Target, a bacterial methylated-DNA--protein-cysteine methyltransferase: MSMQQVIMPSPIGDITIQSTSKGISYVGFYPVVAMQTEVVDEHTLTPILMCISELNEYFNGERTRFTVPLDTQGTHFQRQVWRALMDVEFGQSKSYQDIALAINNPKAVRAVGAANGKNPISIIVPCHRIIGANGKLTGYAGGLERKEWLLKHEGLL

Starting design, an 88-residue minibinder: MTKKEKKRSLLAQIALLFYEIMYIFGDKDEKIIKITDKILKAYLEGEENVEEPVKELIKLAEEEKAKKNEKEKKKYDKILKKYKEILQ

In silico complex, binder last:
């Protein structure tokens, strides 16, 4: 499967973006693998360019919803969780229990938390909008400082 | 692949290469970011003529190159060669 990668600057540090021919497969903040300088093919390139444009608009306060195609890879349960996260709008927050209820699996709160923490597509799949029942900021792959910044940016803090 | 399609694909590669330069060299120049985004949006919207924004990007990249050591200048030259191929 063809894969394209790019790194873009942002207010919360450099963002690594990866795509397949089906869409964006990764948006994250962990150490950058060597930068790819050549285009794999146009079908993997276009989602990356859309993602960069939409993230720039988001950080500039001009965008609250994303339209870029996604290619999430995970278990059936993980993808159910990530789909439910997509329904949490800009400026809203939900608990892990809220998400467990949304996927009709109210007893799976801990598993929802684990899936939320393994979200491969930061910001666009809005795992930062999920806050623990005690109100504490936990379980963010990009670190709590980045989660706090995103919540402040969206007017939740 | 048509000549027009090859030119558009090369243009998109060059826009991505500028994001790579900014990352590698830490260049967060607002003007370069803005013109790169302009080229990106033109590509996504299917515009055929991006010659003027590409010329502007080359000018800004030459200005930034002048501030770099010899090793970094060689990396800029490699990328600038690709930009100039777009304008042919």
């Amino acid at each position: 499967m063809s894969m394209q990668q790019v790194i873009m600057p942002s207010p919360i540090g450099d963002i690594t973006i990866q795509s397949t021919s089906k869409g964006i497969s990764y948006v994250g903040f962990y150490p950058v693998v060597a930068m790819q300088t050549e285009v794999v093919d146009e079908h993997t390139l276009t989602p990356i360019l859309m993602c960069i444009s939409e993230l720039n608009e988001y950080f500039n306060g001009e965008r609250t919803r994303f339209t870029v195609p996604l290619d999430t890879q995970g278990t059936h349960f993980q993808r159910q969780v990530w789909r439910a996260l997509m329904d949490v709008e800009f400026g809203q927050s939900k608990s892990y229990q809220d998400i467990a209820l949304a996927i009709n699996n109210p007893k799976a709160v801990r598993a929802v938390g684990a899936a939320n923490g393994k979200n491969p597509i930061s910001i666009i799949v809005p795992c930062h909008r999920i806050i623990g029942a005690n109100g504490k900021l936990t379980g963010y792959a990009g670190g709590l400082e980045r989660k706090e910044w995103l919540l402040k940016h969206e007017g939740l803090l | 692949m048509t000549k027009k399609e090859k030119k558009r694909s090369l243009l998109a590669q060059i826009a991505l290469l500028f994001y790579e330069i900014m990352y590698i060299f830490g260049d967060k120049d607002e003007k370069i970011i803005k013109i790169t985004d302009k080229i990106l949006k033109a590509y996504l919207e299917g515009e055929e003529n991006v010659e003027e924004p590409v010329k502007e990007l080359i000018k800004l990249a030459e200005e930034e190159k002048a501030k770099k050591n010899e090793k970094e200048k060689k990396k800029y030259d490699k990328i600038l060669k690709k930009y100039k191929e777009i304008l042919q």

The target site combines a helical face, bearing hydrophobic Leu45, Leu49, Met50 and Ile52, with a strand from Gln4 to Pro9. Its polar residues include Asp14, Glu42, Thr46, Ser53, Asn56 and Glu57. The starting design cannot be placed reliably on the target, so its contacts are unknown. All structures and binding effects here are computed and would need experiments to confirm them.

## Step 1: E20D and L40A

E20D shortens an acidic side chain in binder helix 1, and L40A trims a leucine in helix 2. Should we worry about binding?

Result: Yes, binding is predicted to worsen, and the starting design stays. With no dependable placement, contacts cannot explain why.

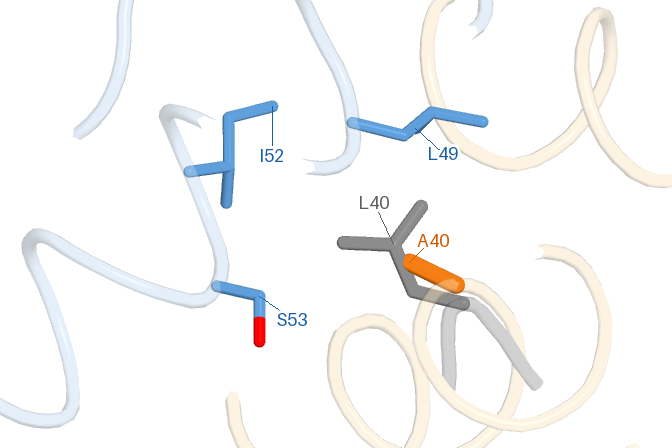
L40A with target Leu49, Ile52 and Ser53, showing the old side chain in gray, the new one in orange and target residues in blue. The close-ups each come from a single predicted structure, whose polar contacts are dashed; the description keeps to bonds found in a majority of the models.

## Step 2: A12F

A12F replaces a methyl side chain in binder helix 1 with a bulky aromatic one. Does this strengthen or weaken the complex?

Result: It weakens the predicted complex and is dropped. The binder's position remains too uncertain to suggest a cause.

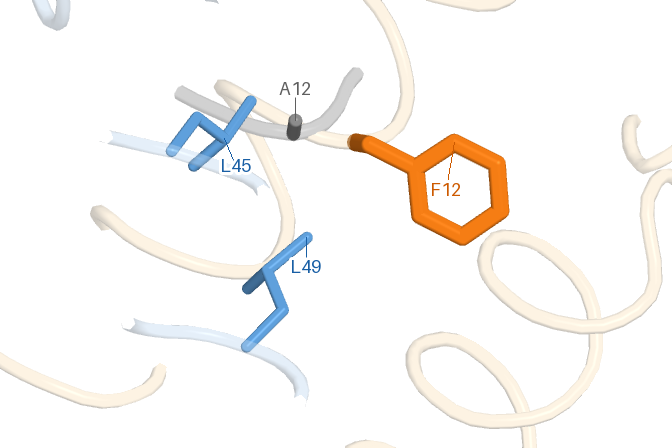
A12F with target Leu45 and Leu49.

## Step 3: L40Y

L40Y gives binder position 40 an aromatic ring tipped with a hydroxyl. If we introduce it, does binding go down?

Result: Yes, predicted binding drops, so Leu40 stays. There is still no trustworthy interface to interpret.

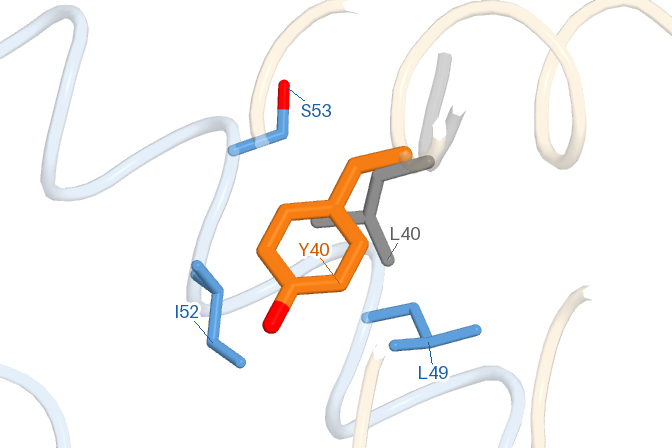
L40Y with target Leu49, Ile52 and Ser53.

## Step 4: M1V and L44I

M1V changes the binder's first residue, in a loop, and L44I moves a side-chain branch closer to the backbone of helix 2. Does the pair favour or disfavour binding?

Result: It is predicted to disfavour binding and is set aside. Neither substitution is tested alone, and no reliable contacts separate their effects.

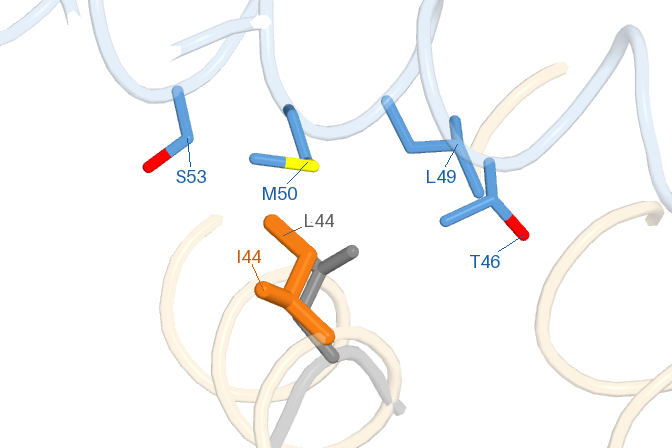
L44I with target Thr46, Leu49, Met50 and Ser53.

## Step 5: Y23E and L44I

Y23E exchanges an aromatic residue in binder helix 1 for an acid, alongside L44I in helix 2. Is it true that this would impair recognition of the target?

Result: True, recognition is expected to suffer, and the starting design is retained. Both unfavourable pairs containing L44I include another change, so it cannot be singled out.

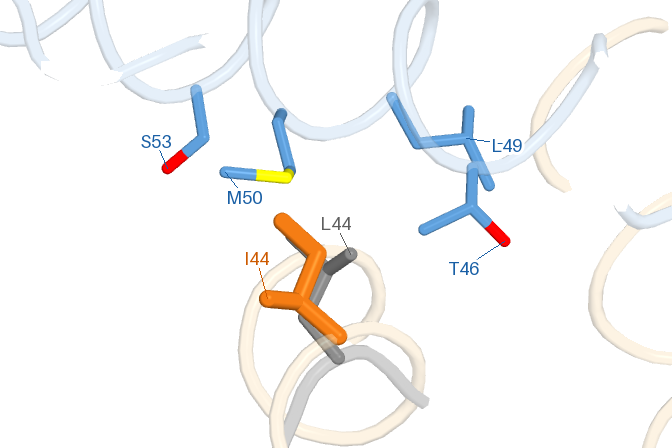
L44I, one of this pair, with target Thr46, Leu49, Met50 and Ser53.

## Step 6: L16V and E20Q

In binder helix 1, L16V shortens a hydrophobic side chain and E20Q turns an acid into a neutral amide. True or false: together they would favour binding.

Result: True, according to the prediction, and this becomes the best design so far. The binder now has a defined position. Its Val16 rests against target Val6, Leu45 and Leu49, while its Gln20 hydrogen-bonds to the backbone of target Gln5 and touches target Gln36. Less bulk may let the helix settle closer, and losing a negative charge may suit this acidic target surface. Either could account for the gain.

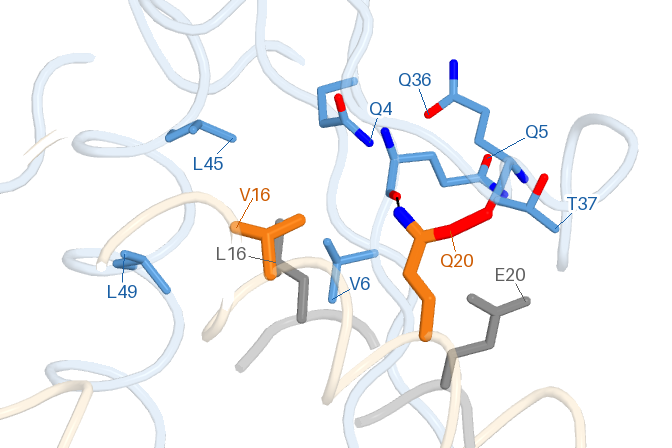
L16V and E20Q with target Gln4, Gln5, Val6, Gln36, Thr37, Leu45 and Leu49.

## Step 7: Y19R

Tyr19 in binder helix 1 lies against target Val6 and Ile52. Y19R makes it flexible and positively charged. Is that cause for concern?

Result: Yes, predicted binding is far worse, and Tyr19 stays. The binder can no longer be placed with confidence, probably because a charged group is a poor replacement for a ring covering hydrophobic residues.

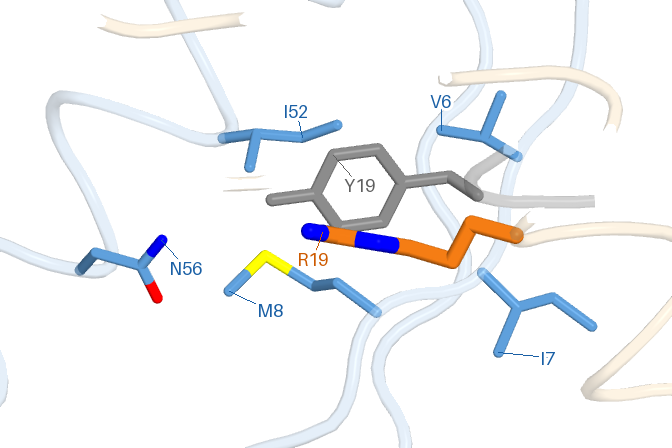
Y19R with target Val6, Ile7, Met8, Ile52 and Asn56.

## Step 8: L40I

Leu40 in binder helix 2 contacts target Leu49, Ile52 and Ser53. Does swapping in its isomer, L40I, make the complex stronger or weaker?

Result: Stronger, as modelled, and L40I is carried forward. Ile40 keeps target Leu49 and Ile52 but leaves Ser53, and binder Ala15 loses its packing against target Leu49. The contacts offer no clear explanation, though isoleucine's shape may fit this hydrophobic patch better.

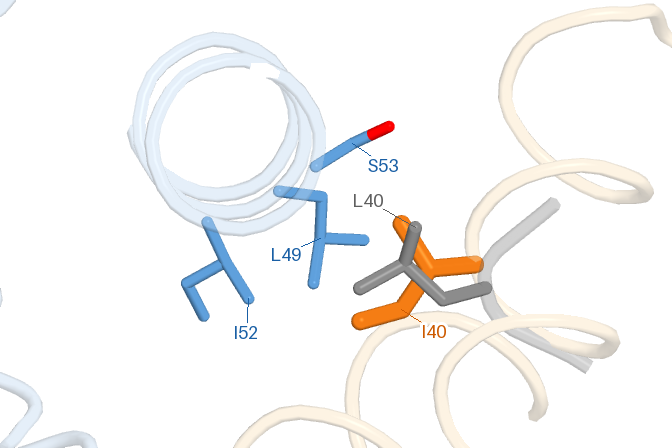
L40I with target Leu49, Ile52 and Ser53.

## Step 9: L44F

Leu44 in binder helix 2 sits against target Leu49 and Met50. If L44F enlarges it, does binding fall?

Result: Yes, it is predicted to fall, so Leu44 remains. Phe44 has the same partners, and binder Val16 and Ile24 gain contacts. However, binder Lys41 loses a salt bridge to target Glu57, binder Gln20 a hydrogen bond to the backbone of target Gln36, and binder Lys28 its contact with target Pro9. The ring may nudge the interface out of alignment.

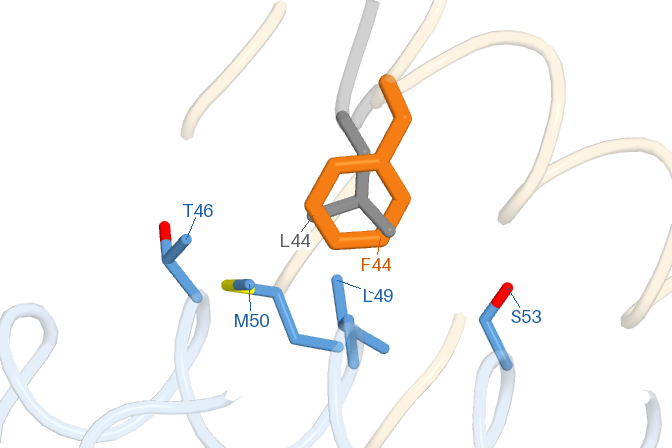
L44F with target Thr46, Leu49, Met50 and Ser53.

## Step 10: A12G and Q13L

In binder helix 1, Ala12 touches target Leu45, while Gln13 touches target Val39 and hydrogen-bonds to target Glu42. Comment on whether A12G with Q13L favours or disfavours binding.

Result: The pair disfavours predicted binding and is discarded. Gly12 only grazes target Leu45 and Leu49, and Leu13 keeps target Val39 but cannot form the hydrogen bond. Either loss, or glycine's tendency to loosen helices, could outweigh the packing gained by binder Val16 and Ile24.

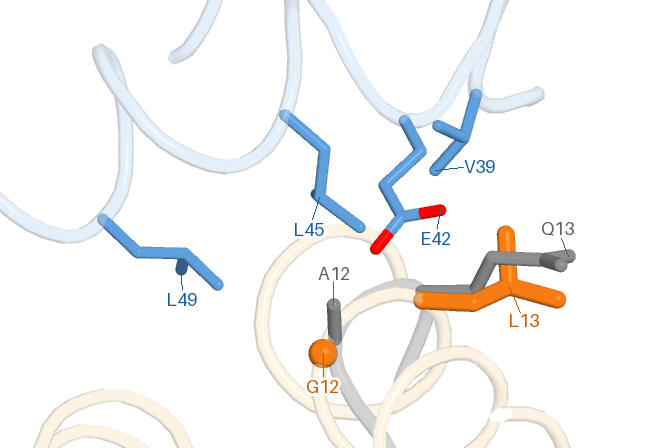
Q13L and A12G with target Val39, Glu42, Leu45 and Leu49.

## Step 11: V16I and L44A

Binder Val16 meets target Val6, Leu45 and Leu49, and binder Leu44 meets target Leu49 and Met50. Consider the statement that V16I with L44A would impair recognition. Is it true?

Result: True, and the predicted loss is large, so neither is kept. Ile16 retains the same partners, but Ala44 loses both of its own and merely brushes target Ser53. Binder Glu45 also comes near the like-charged target Glu57. Lost hydrophobic cover at position 44 is a plausible cause, although extra bulk at 16 may contribute.

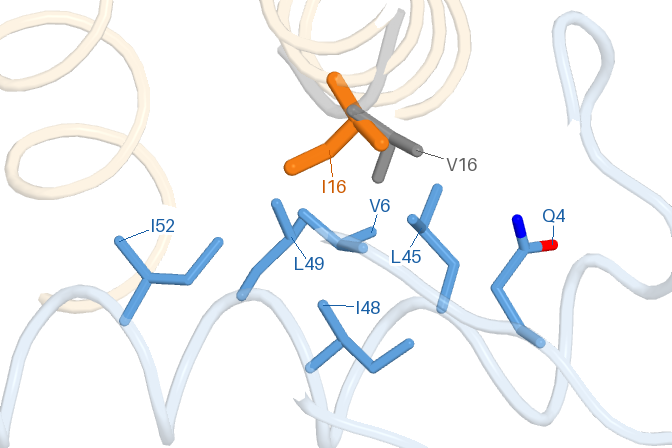
V16I with target Gln4, Val6, Leu45, Ile48, Leu49 and Ile52.

## Step 12: Q20K

Binder Gln20 hydrogen-bonds to the backbone of target Gln5 and Gln36 and touches target Met35. True or false: against the best design so far, Q20K would favour binding.

Result: True, computed binding improves, and Lys20 is adopted. It preserves those interactions, adding a hydrogen bond to target Gln4 and contact with target Thr37. Its long chain and hydrogen-donating tip probably suit this group of oxygen atoms, even though binder Tyr19 and Lys28 lose touch with target Pro9.

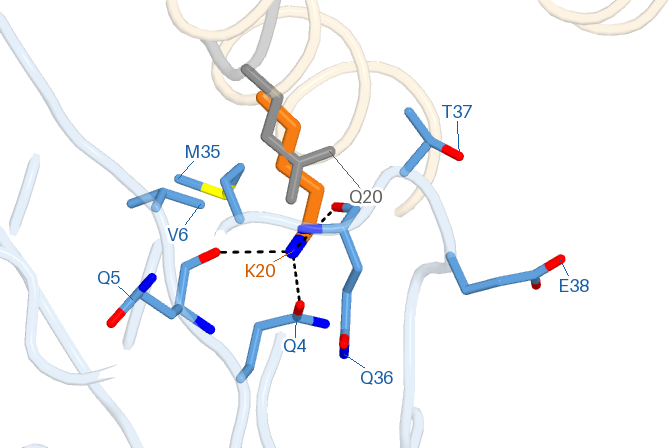
Q20K with target Gln4, Gln5, Val6, Met35, Gln36, Thr37 and Glu38.

## Step 13: F18T

Phe18 in binder helix 1 makes no lasting contact with the target. F18T makes it smaller and polar. Should we fear for binding?

Result: Yes, binding is predicted to worsen greatly, and Phe18 stays. Thr18 has no regular target partner either, but the binder shifts. Despite some new interactions, binder Ala12 leaves target Leu45, and binder Ser9 loses a hydrogen bond to target Glu42. Phe18 may support the binder's own fold and so hold its binding face in place.

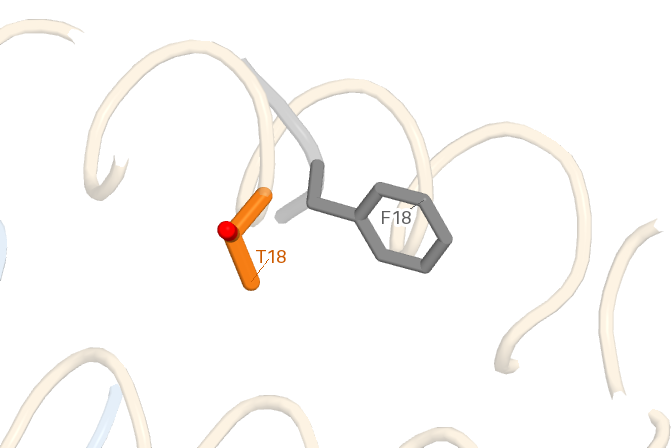
F18T, with the old binder laid onto the new pose and no target residue near enough to draw.

## Step 14: V16A and Y43Q

Binder Val16 contacts target Gln4, Leu45 and Leu49. Tyr43, in binder helix 2, lies against target Thr46 and Leu49 and hydrogen-bonds to the threonine. Do V16A and Y43Q strengthen or weaken the complex?

Result: They weaken the modelled complex severely and are rejected. No reliable placement survives. Both remove nonpolar surface facing target Leu49, which probably undermines the interface, though their shares are unknown.

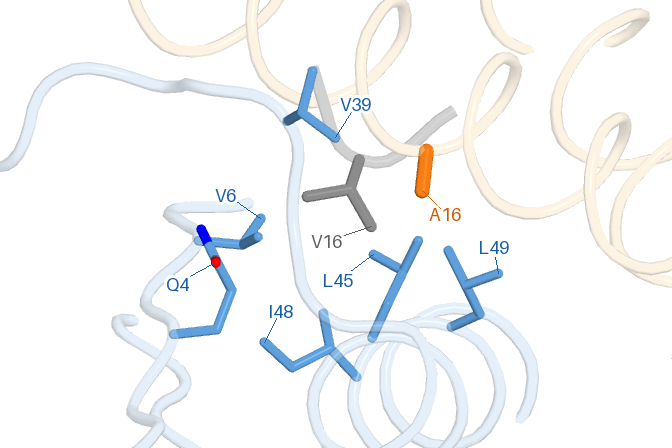
V16A with target Gln4, Val6, Val39, Leu45, Ile48 and Leu49.

## Step 15: A15I, K31E, I33L and E45A

Ala15 in binder helix 1 scarcely reaches target Leu49. In binder helix 2, Ile33 skims target Pro9, while Lys31 and Glu45 have no consistent target partners. With A15I, K31E, I33L and E45A together, does binding go down?

Result: No, predicted binding goes up, and all four are kept. Ile15 now packs against target Leu49 and Leu33 against target Pro9, while Glu31 and Ala45 make no persistent contact. Binder Lys20 loses several interactions. Fuller hydrophobic packing is a likely benefit, but no single substitution can take the credit.

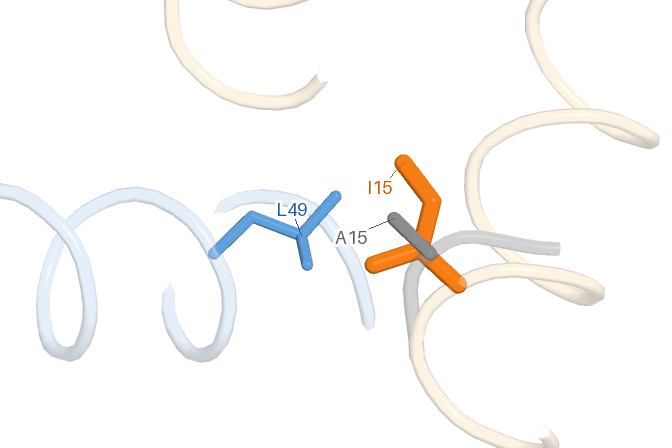
A15I with target Leu49.

## Step 16: K20Q and Y43F

Binder Lys20 hydrogen-bonds to target Gln4. Binder Tyr43 hydrogen-bonds to target Glu42 and Thr46 and rests on target Thr46 and Leu49. Say whether K20Q with Y43F favours or disfavours binding.

Result: The pair is expected to disfavour binding and is not adopted. Gln20 touches target Met35 and Thr37, and Phe43 touches target Glu42 and Leu49, but the hydrogen bonds are gone. The missing tyrosine hydroxyl may matter, although K20Q also reverses the favourable change of step 12.

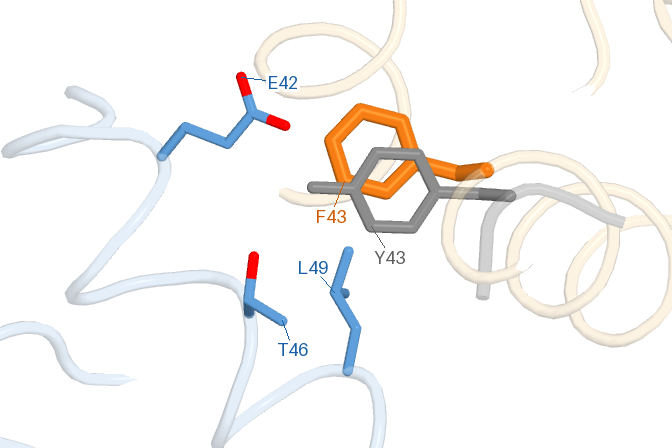
Y43F with target Glu42, Thr46 and Leu49.

## Step 17: S9L and E72A

Ser9 in binder helix 1 makes only glancing contact with target Leu45, and Glu72 in binder helix 4 has no stable target contact. Is it true that S9L with E72A would impair recognition?

Result: Not true; recognition is predicted to improve, and both are kept. Leu9 lies against target Asp41 and Glu42, Ala72 gains no partner, and binder Lys20 loses its hydrogen bond to target Gln4. Leucine may extend the packed surface, while removing an acid may ease repulsion from the target. The two effects are not separated.

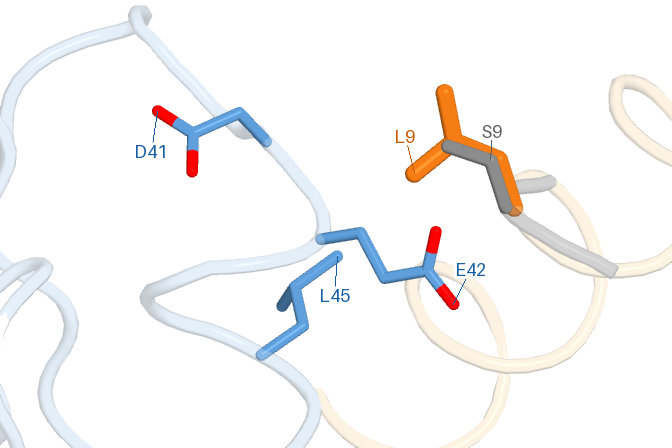
S9L with target Asp41, Glu42 and Leu45.

## What this target wants

The best design overall comes from step 17: MTKKEKKRLLLAQIIVLFYKIMYIFGDKDEEILKITDKIIKAYLAGEENVEEPVKELIKLAEEEKAKKNEKAKKKYDKILKKYKEILQ

It carries S9L, A15I, L16V, E20K, K31E, I33L, L40I, E45A and E72A. It is predicted to bind far better than the start, with a confidently modelled interface.

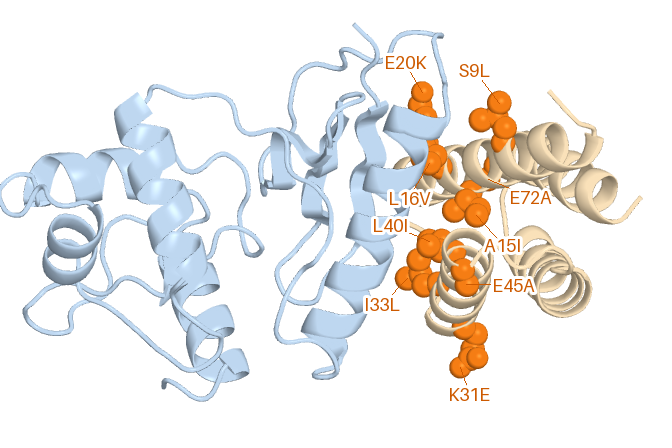
The whole final complex, with the target pale blue, the binder pale orange and side chains that differ from the start as orange spheres.

The predictions favour a closely fitted hydrophobic centre on two binder helices. Binder Ala12 and Val16 cover target Leu45, binder Ile15 and Ile40 cover target Leu49, and binder Leu44 meets target Met50. Tyrosine suits binder position 19, against target Val6, Met8 and Ile52, and position 43, where it combines packing with hydrogen bonds to target Glu42 and Thr46.

Around this centre, binder Arg8, Lys28 and Lys41 form modelled salt bridges with target Glu42, Asp14 and Glu57 respectively, and binder Asp37 hydrogen-bonds to target Ser53 and Asn56, though no step varies these positions. Binder Leu9, Tyr23 and Leu33 extend the packing. Lysine is favoured over glutamine at binder position 20 when tested alone, although its contacts do not persist in the final model.

The predictions argue against arginine at binder position 19, phenylalanine at 44 and threonine in place of Phe18, which matters without a steady target contact. They also disfavour combinations that shrink Ala12, Val16 or Leu44, or that remove the hydrogen-bonding groups of Gln13 or Tyr43. What they favour is hydrophobic side chains of matching size and shape, bordered by polar and positive partners for the target's rim.